How does a protein grip a surface where acidic and oily side chains lie side by side? This site on an archaeal histidine kinase has an exposed strand edge, whose backbone offers hydrogen bonds, next to a helix bearing aromatic and aliphatic groups. Our 79-residue minibinder has to accommodate both.

Target: MLSSVFFNILKNAVRHNDKEDIEIDIAVTEDMGTVTVQIADNGPGIPDSQKEAVFGKGEQGLKSPGTGMGLYLVATLVTSYGGEVWIEDNDPEGAVFLVELPKAR

Starting binder: PPPGSIRRVRIDIILIVPGGDEALRPLLRRLRIILRAIRRLARLLRARFRRRVIPQRQIPGGPRRFRTVNVAEVNDDNQ

Co-folded model of the target and the binder:
């Protein structure tokens, strides 16, 4: 199940990237009781107005089969683990998905 | 890129270890599910895949700032 979180984020990063050379940098680190995974792409990025909405349970199954549930599933699973997921801008462009998880309990 | 272009995918994983080499093995053990998932996706996409280890002291501002240490600045494969 944890692998589904990262699988869906990576699929999103590739699917929506319009570059001929797609680049994904993943950083994994630990600090006090948490593990943080950052997944940065070189795609078009996500506007600030959409950064929360992409995790929402839209009626995505009604709009586009198989594509609208991926990031909702990510947010649902991460929250069920007691963690947090959010998006920041990458530099010079692209998105950074950040997943912060508590160490196991 | 033009529609229908063949796209190349590169996936680089950077493991940032706060305790240096001694912290690496426990980190890899805790992350094996994540690393396996990423490696599996890289194979499905026929992506070039690399994994690197960076001591946290080389990343100013801590883990949230890893983008200041890009792949070009960290080169464990370059002699």
């Amino acid at each position: 199940m944890l692998s589904s979180v990262f699988f869906n984020i990576l699929k999103n990063a590739v699917r929506h990237n319009d570059k001929e050379d797609i680049e994904i940098d993943i950083a994994v680190t630990e600090d006090m009781g948490t593990v943080t995974v950052q997944i940065a792409d070189n795609g078009p990025g996500i506007p600030d107005s959409q950064k929360e909405a992409v995790f929402g349970k839209g009626e995505q199954g009604l709009k586009s089969p198989g594509t609208g549930m991926g990031l909702y599933l990510v947010a649902t699973l991460v929250t069920s683990y007691g963690g947090e997921v959010w998006i920041e801008d990458n530099d010079p462009e692209g998105a950074v998905f950040l997943v912060e998880l508590p160490k196991a309990r | 890129p033009p529609p229908g272009s063949i796209r190349r995918v590169r996936i680089d994983i950077i493991l940032i270890v706060p305790g240096g080499d001694e912290a690496l093995r426990p980190l890899l053990r805790r992350l094996r599910i994540i690393l396996r998932a990423i490696r599996r996706l890289a194979r499905l996409l026929r992506a070039r895949f690399r994994r690197r280890v960076i001591p946290q002291r080389q990343i100013p501002g801590g883990p949230r700032r890893f983008r200041t240490v890009n792949v070009a600045e960290v080169n464990d494969d370059n002699q």

All structures and binding effects here are model predictions, and experiments might show something different.

Initially, the binder's first strand, R8 to I16, pairs with the target backbone from E20 to V28. Its first helix lies against target F6, F7, L10 and V14. Each variant edits the reference, meaning the best binder so far.

Is V71E likely to be harmful to binding?

Prediction: No, likely neutral, and the reference stays. Neither side chain at this position in the binder's third strand keeps contact with the target. Binder P63 and R67 lose contacts, apparently at little cost.

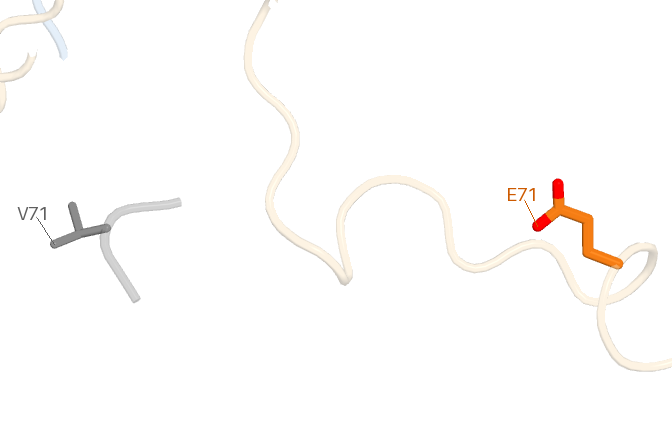
V71E, with the old side chain gray and the new one orange; target residues, blue in close-ups, are too distant to appear here. The close-ups each come from a single predicted structure, whose polar contacts are dashed; a bond that most other predictions lack is treated as absent in the text.

Does R7W with L27R favour or disfavour binding?

Prediction: It strongly disfavours binding, and both edits are dropped. In the reference, binder R7 hydrogen-bonds to the backbone of target V14 and N17, while helix residue L27 rests against target E30. The variant cannot be placed reliably, so contacts cannot tell us which edit is responsible.

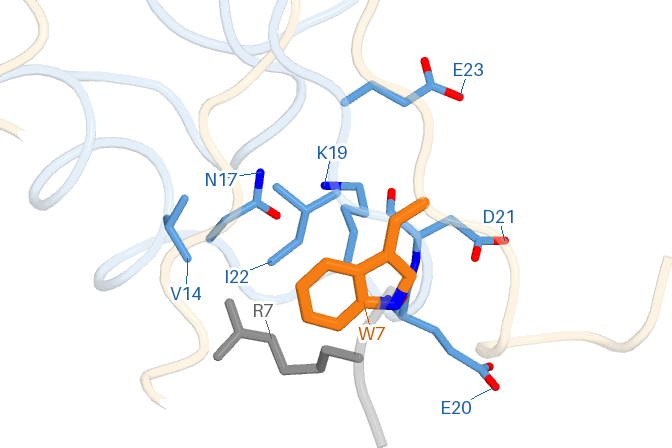
R7W, laid onto the earlier pose, near target V14, N17 and K19 through E23.

Would the variant with L27M and R64K outcompete the reference?

Prediction: Yes, plausibly it would, and it becomes the reference. Binder M27 reaches target T29 as well as E30, perhaps because methionine is longer and more flexible than leucine. In the binder's third strand, K64 gives up arginine's salt bridge to target E88. This comparison alone cannot divide the credit.

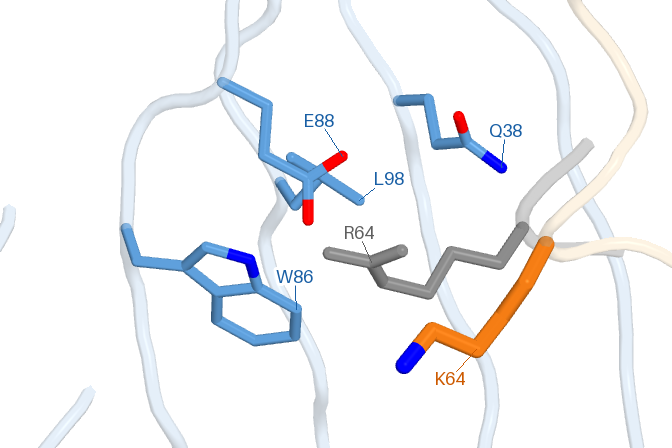
R64K beside target Q38, W86, E88 and L98.

Can P18R with M27L be regarded as beneficial for engaging the target?

Prediction: No, the pair is highly detrimental and is discarded. In the binder's loop, P18 has no steady contact, and R18 only grazes target E30, D31 and M32. Binder L27 loses target T29 and scarcely reaches E30, so packing is traded for glancing contacts.

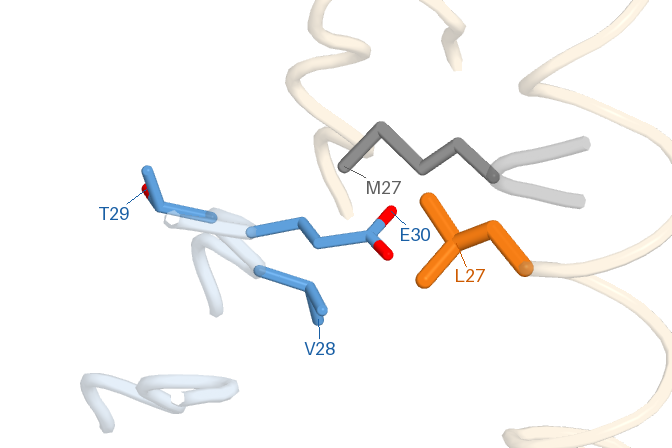
M27L, from the variant also carrying P18R, near target V28, T29 and E30.

Would the variant with M27L and V71E be preferred over the reference?

Prediction: No, the reference is expected to bind better. Binder L27 again loses target T29 and only brushes E30, while binder E71 stays out of contact. Since V71E was neutral earlier, suspicion falls on the leucine.

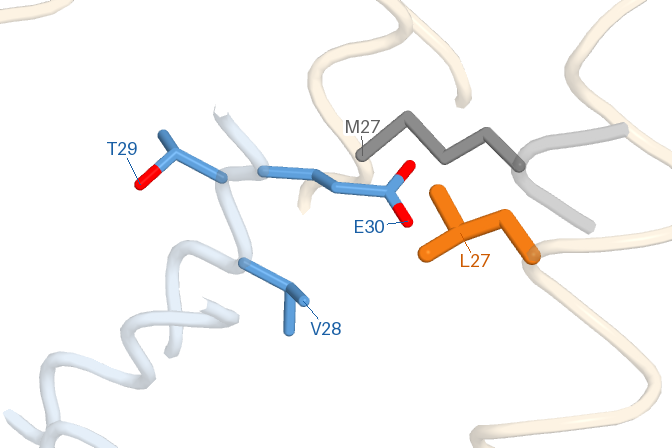
M27L, from the variant also carrying V71E, near target V28, T29 and E30.

Does R10V with I14V raise, lower or preserve binding?

Prediction: It lowers it, so neither edit is kept. Both valines maintain the binder's strand pairing, but R10's salt bridges to target E23 and D25 vanish, as does I14's packing against target D25. Binder M27 also loses target T29. Any of these losses could contribute.

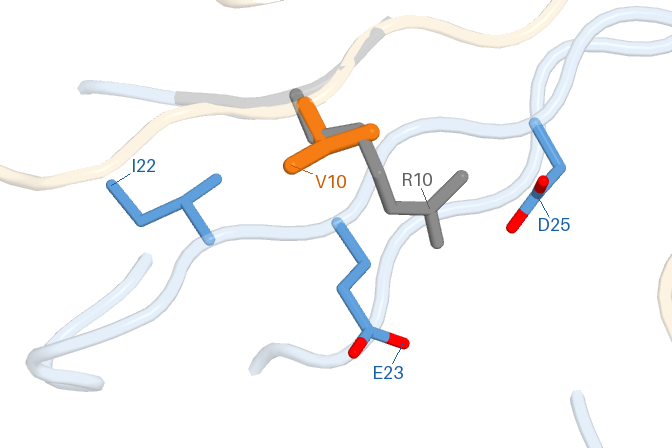
R10V opposite target I22, E23 and D25.

Is D12Y with I14Y likely to harm binding?

Prediction: Yes, likely harmful, and the reference stands. On the binder's strand, Y12 removes a negative charge near target D25, and Y14 lies against target D25 and A27. However, binder R10 loses its salt bridge to target E23, and binder P63 loses its contacts. The two bulky rings may disturb more than they add.

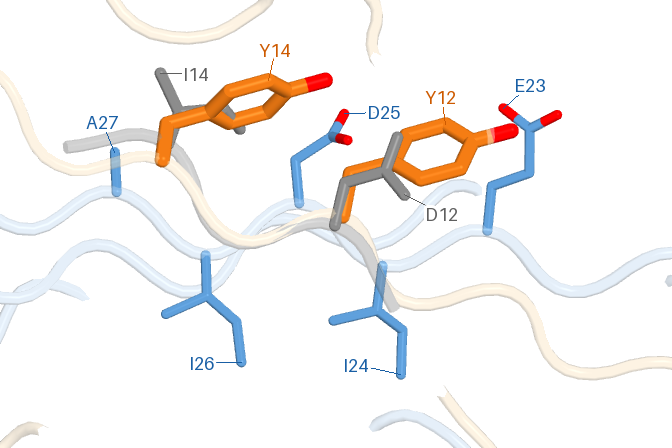
D12Y and I14Y along target E23 through A27.

Does M27L alone favour or disfavour binding?

Prediction: It disfavours binding, so methionine stays. Binder L27 touches target E30 but not T29. With the edit isolated, we can infer that methionine's reach is useful in this pose.

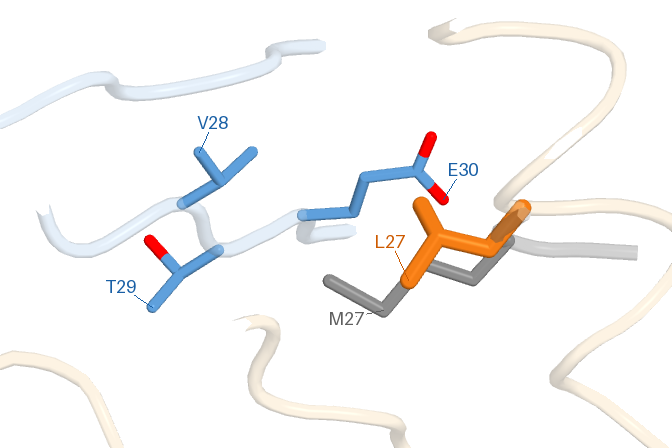
M27L beside target V28, T29 and E30.

Would the L41K variant outcompete the reference?

Prediction: No, plausibly it would lose, and it is set aside. On the binder's helix, L41 nestles against target F6, F7 and L10, whereas lysine contacts target S3 and F7. A charged tip probably suits this oily patch poorly.

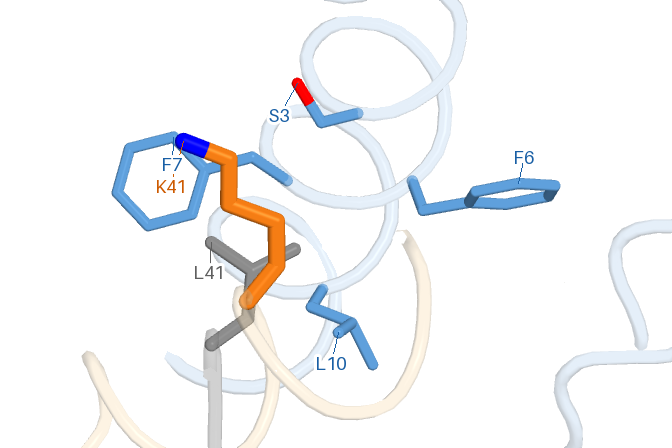
L41K among target S3, F6, F7 and L10.

Can R30I be regarded as beneficial for engaging the target?

Prediction: Yes, greatly beneficial, and this variant becomes the reference. On the binder's helix, R30 forms a salt bridge with target E30 but sits near the like charge of target K103. Isoleucine instead meets target F6 and V28, and the pose shifts, bringing binder I11, I14 and P18 against target I24, A27 and E30, respectively. Nonpolar burial, relief of repulsion and the new fit may all help.

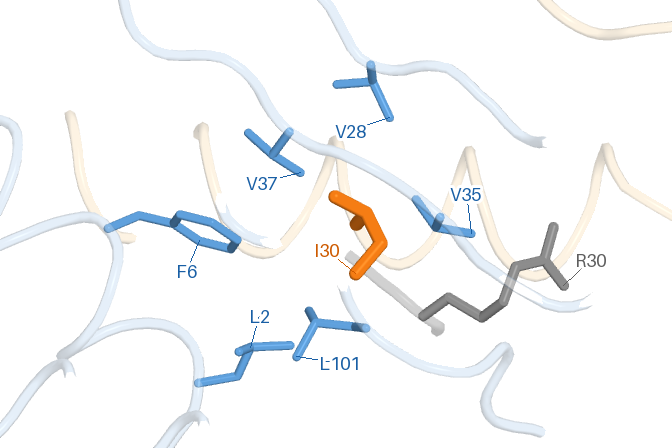
R30I, with the old binder laid onto the new pose, among target L2, F6, V28, V35, V37 and L101.

Would the variant with R7S and R10K be preferred over this reference?

Prediction: No; neither is expected to bind better, so the reference stays. Serine loses binder R7's hydrogen bonds, now to the backbone of target N17 and K19, which suggests they are dispensable. Binder K10 keeps the strand pairing, and in this pose R10 has no salt bridge to lose.

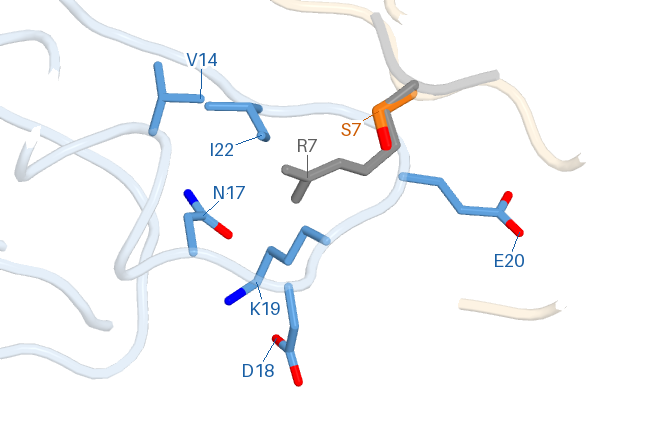
R7S near target V14, N17 through E20, and I22.

Does P18R raise, lower or preserve binding?

Prediction: It preserves it, and proline is retained. Binder P18's packing against target E30 gives way to backbone hydrogen bonds from binder R18 and G19 to that residue, apparently an even exchange.

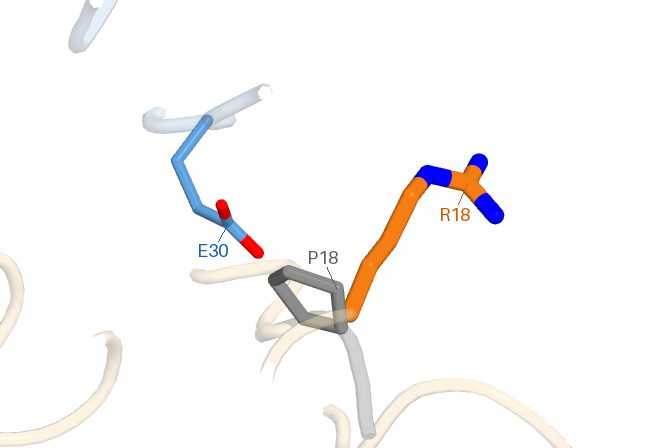
P18R next to target E30.

Is M27L likely to be harmful with binder I30 in place?

Prediction: No, likely neutral, leaving the reference unchanged. Methionine touches target V28, T29 and E30, while leucine touches target T29, E30 and V35. The shifted pose seems to let either side chain reach enough surface.

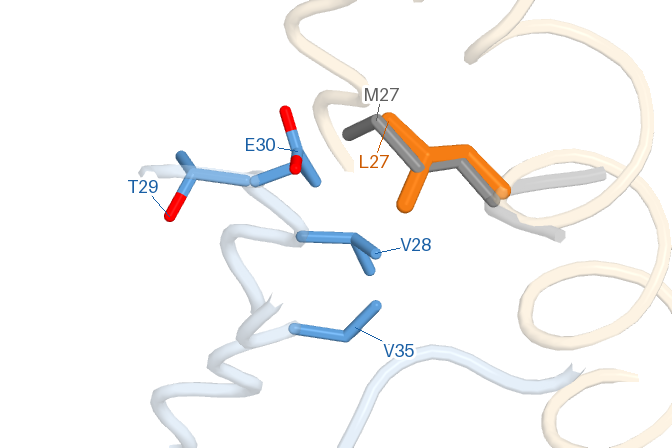
M27L among target V28, T29, E30 and V35.

Does R8K with R40M favour or disfavour binding?

Prediction: It does neither, and the edits are not kept. Binder K8 retains strand pairing without the salt bridge to target D21. On the binder's helix, M40 still leans on target F7 but lacks the hydrogen bond to target S4. Competition from water may make those polar links worth little.

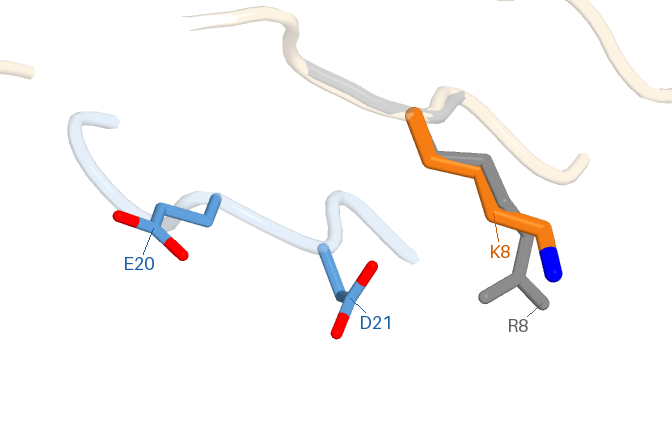
R8K beside target E20 and D21.

Would the P26L variant outcompete the reference?

Prediction: Plausibly not; they look evenly matched, and proline stays. In the binder's helix, P26 only skims target K103, whereas leucine settles against target V35 and K103. Binder A23 and I30 each lose a contact, possibly offsetting that gain.

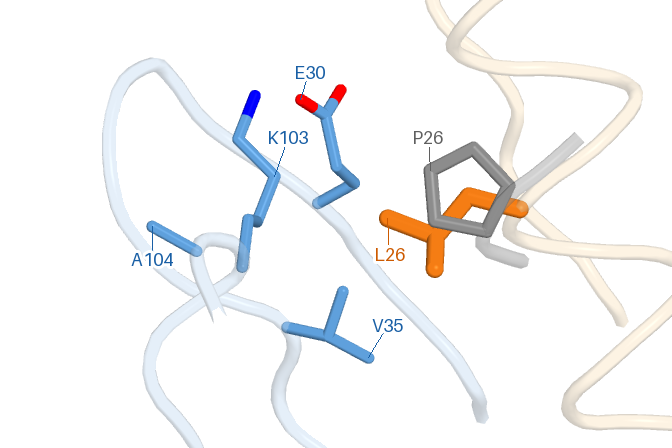
P26L near target E30, V35, K103 and A104.

Can M27L with K64R be regarded as beneficial?

Prediction: No, it is inconsequential and is not adopted. Binder L27 exchanges target V28 for V35 while keeping T29 and E30. Neither side chain at binder position 64 holds a target contact. Undoing a once helpful pair of edits thus has no evident cost here.

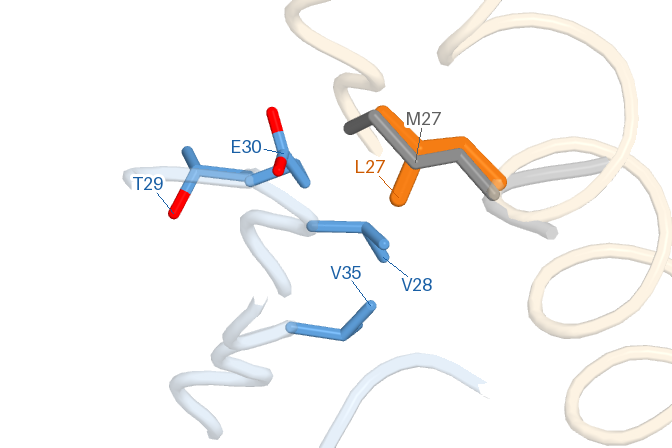
M27L, from the variant also carrying K64R, near target V28, T29, E30 and V35.

Would the T68V variant be preferred over the reference?

Prediction: No; their modelled binding is similar, and threonine remains. This edit swaps a hydroxyl for a methyl in the binder's third strand, where neither residue steadily engages the target.

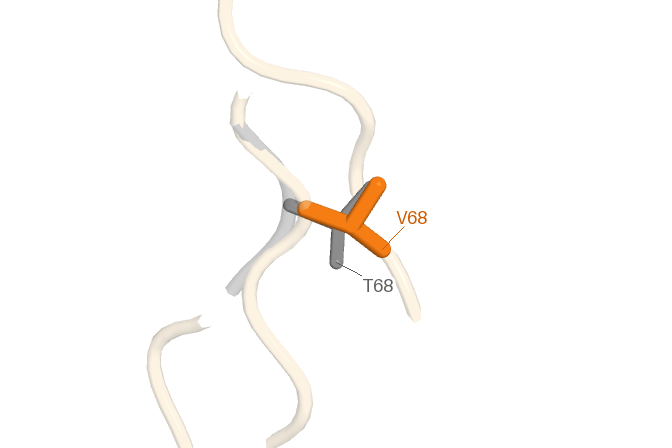
T68V, with no target residue near enough to draw.

Does P18R with M27L raise, lower or preserve binding in the present reference?

Prediction: It preserves it, and the reference holds. Binder R18 and G19 make backbone hydrogen bonds to target E30, replacing proline's packing. Binder L27 keeps all of methionine's partners and adds target V35. This same pair was very costly before R30I, so an edit's effect can depend heavily on its surroundings.

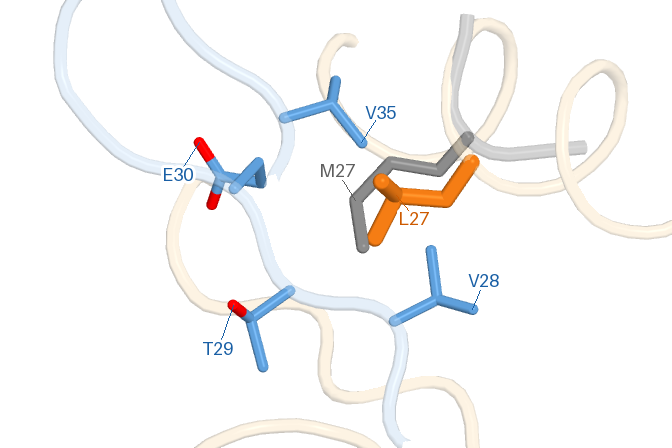
M27L, from the variant also carrying P18R, near target V28, T29, E30 and V35.

The best design overall carries L27M, R30I and R64K. Its interface is modelled with confidence, and it is predicted to bind far better than the starting binder.

Final binder: PPPGSIRRVRIDIILIVPGGDEALRPMLRILRIILRAIRRLARLLRARFRRRVIPQRQIPGGPKRFRTVNVAEVNDDNQ

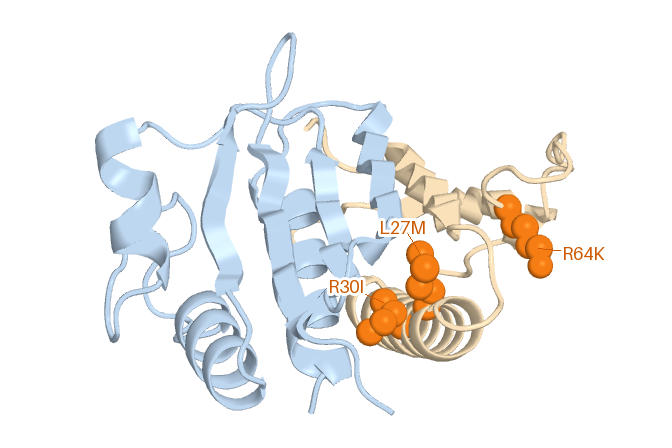
The final complex, target pale blue and binder pale orange, with the side chains from L27M, R30I and R64K as orange spheres.

What, then, does this target want? The predictions favour a binder strand whose positions 8, 10, 12, 14 and 16 pair with the target's exposed backbone, while nonpolar V9, I11, I13 and L15 cover target I22, I24, I26 and V28. Alongside it, they favour a binder helix presenting I33, I34, A37, L41, L44 and L45 to the target's helix. The clearest single preferences are isoleucine over arginine at binder position 30 and leucine over lysine at 41. Binder position 27 appears to need a nonpolar side chain that reaches target T29: methionine does so with either residue at 30, and leucine serves equally once I30 is present.

The predictions argue against charge on the helix's oily face, and against the pairs R7W with L27R, R10V with I14V, and D12Y with I14Y, although these pairs were tried only before the pose shifted. The substitutions tried at binder positions 7, 8, 10, 18, 26, 40, 64 and 68 after that shift are tolerated, but bring no predicted gain.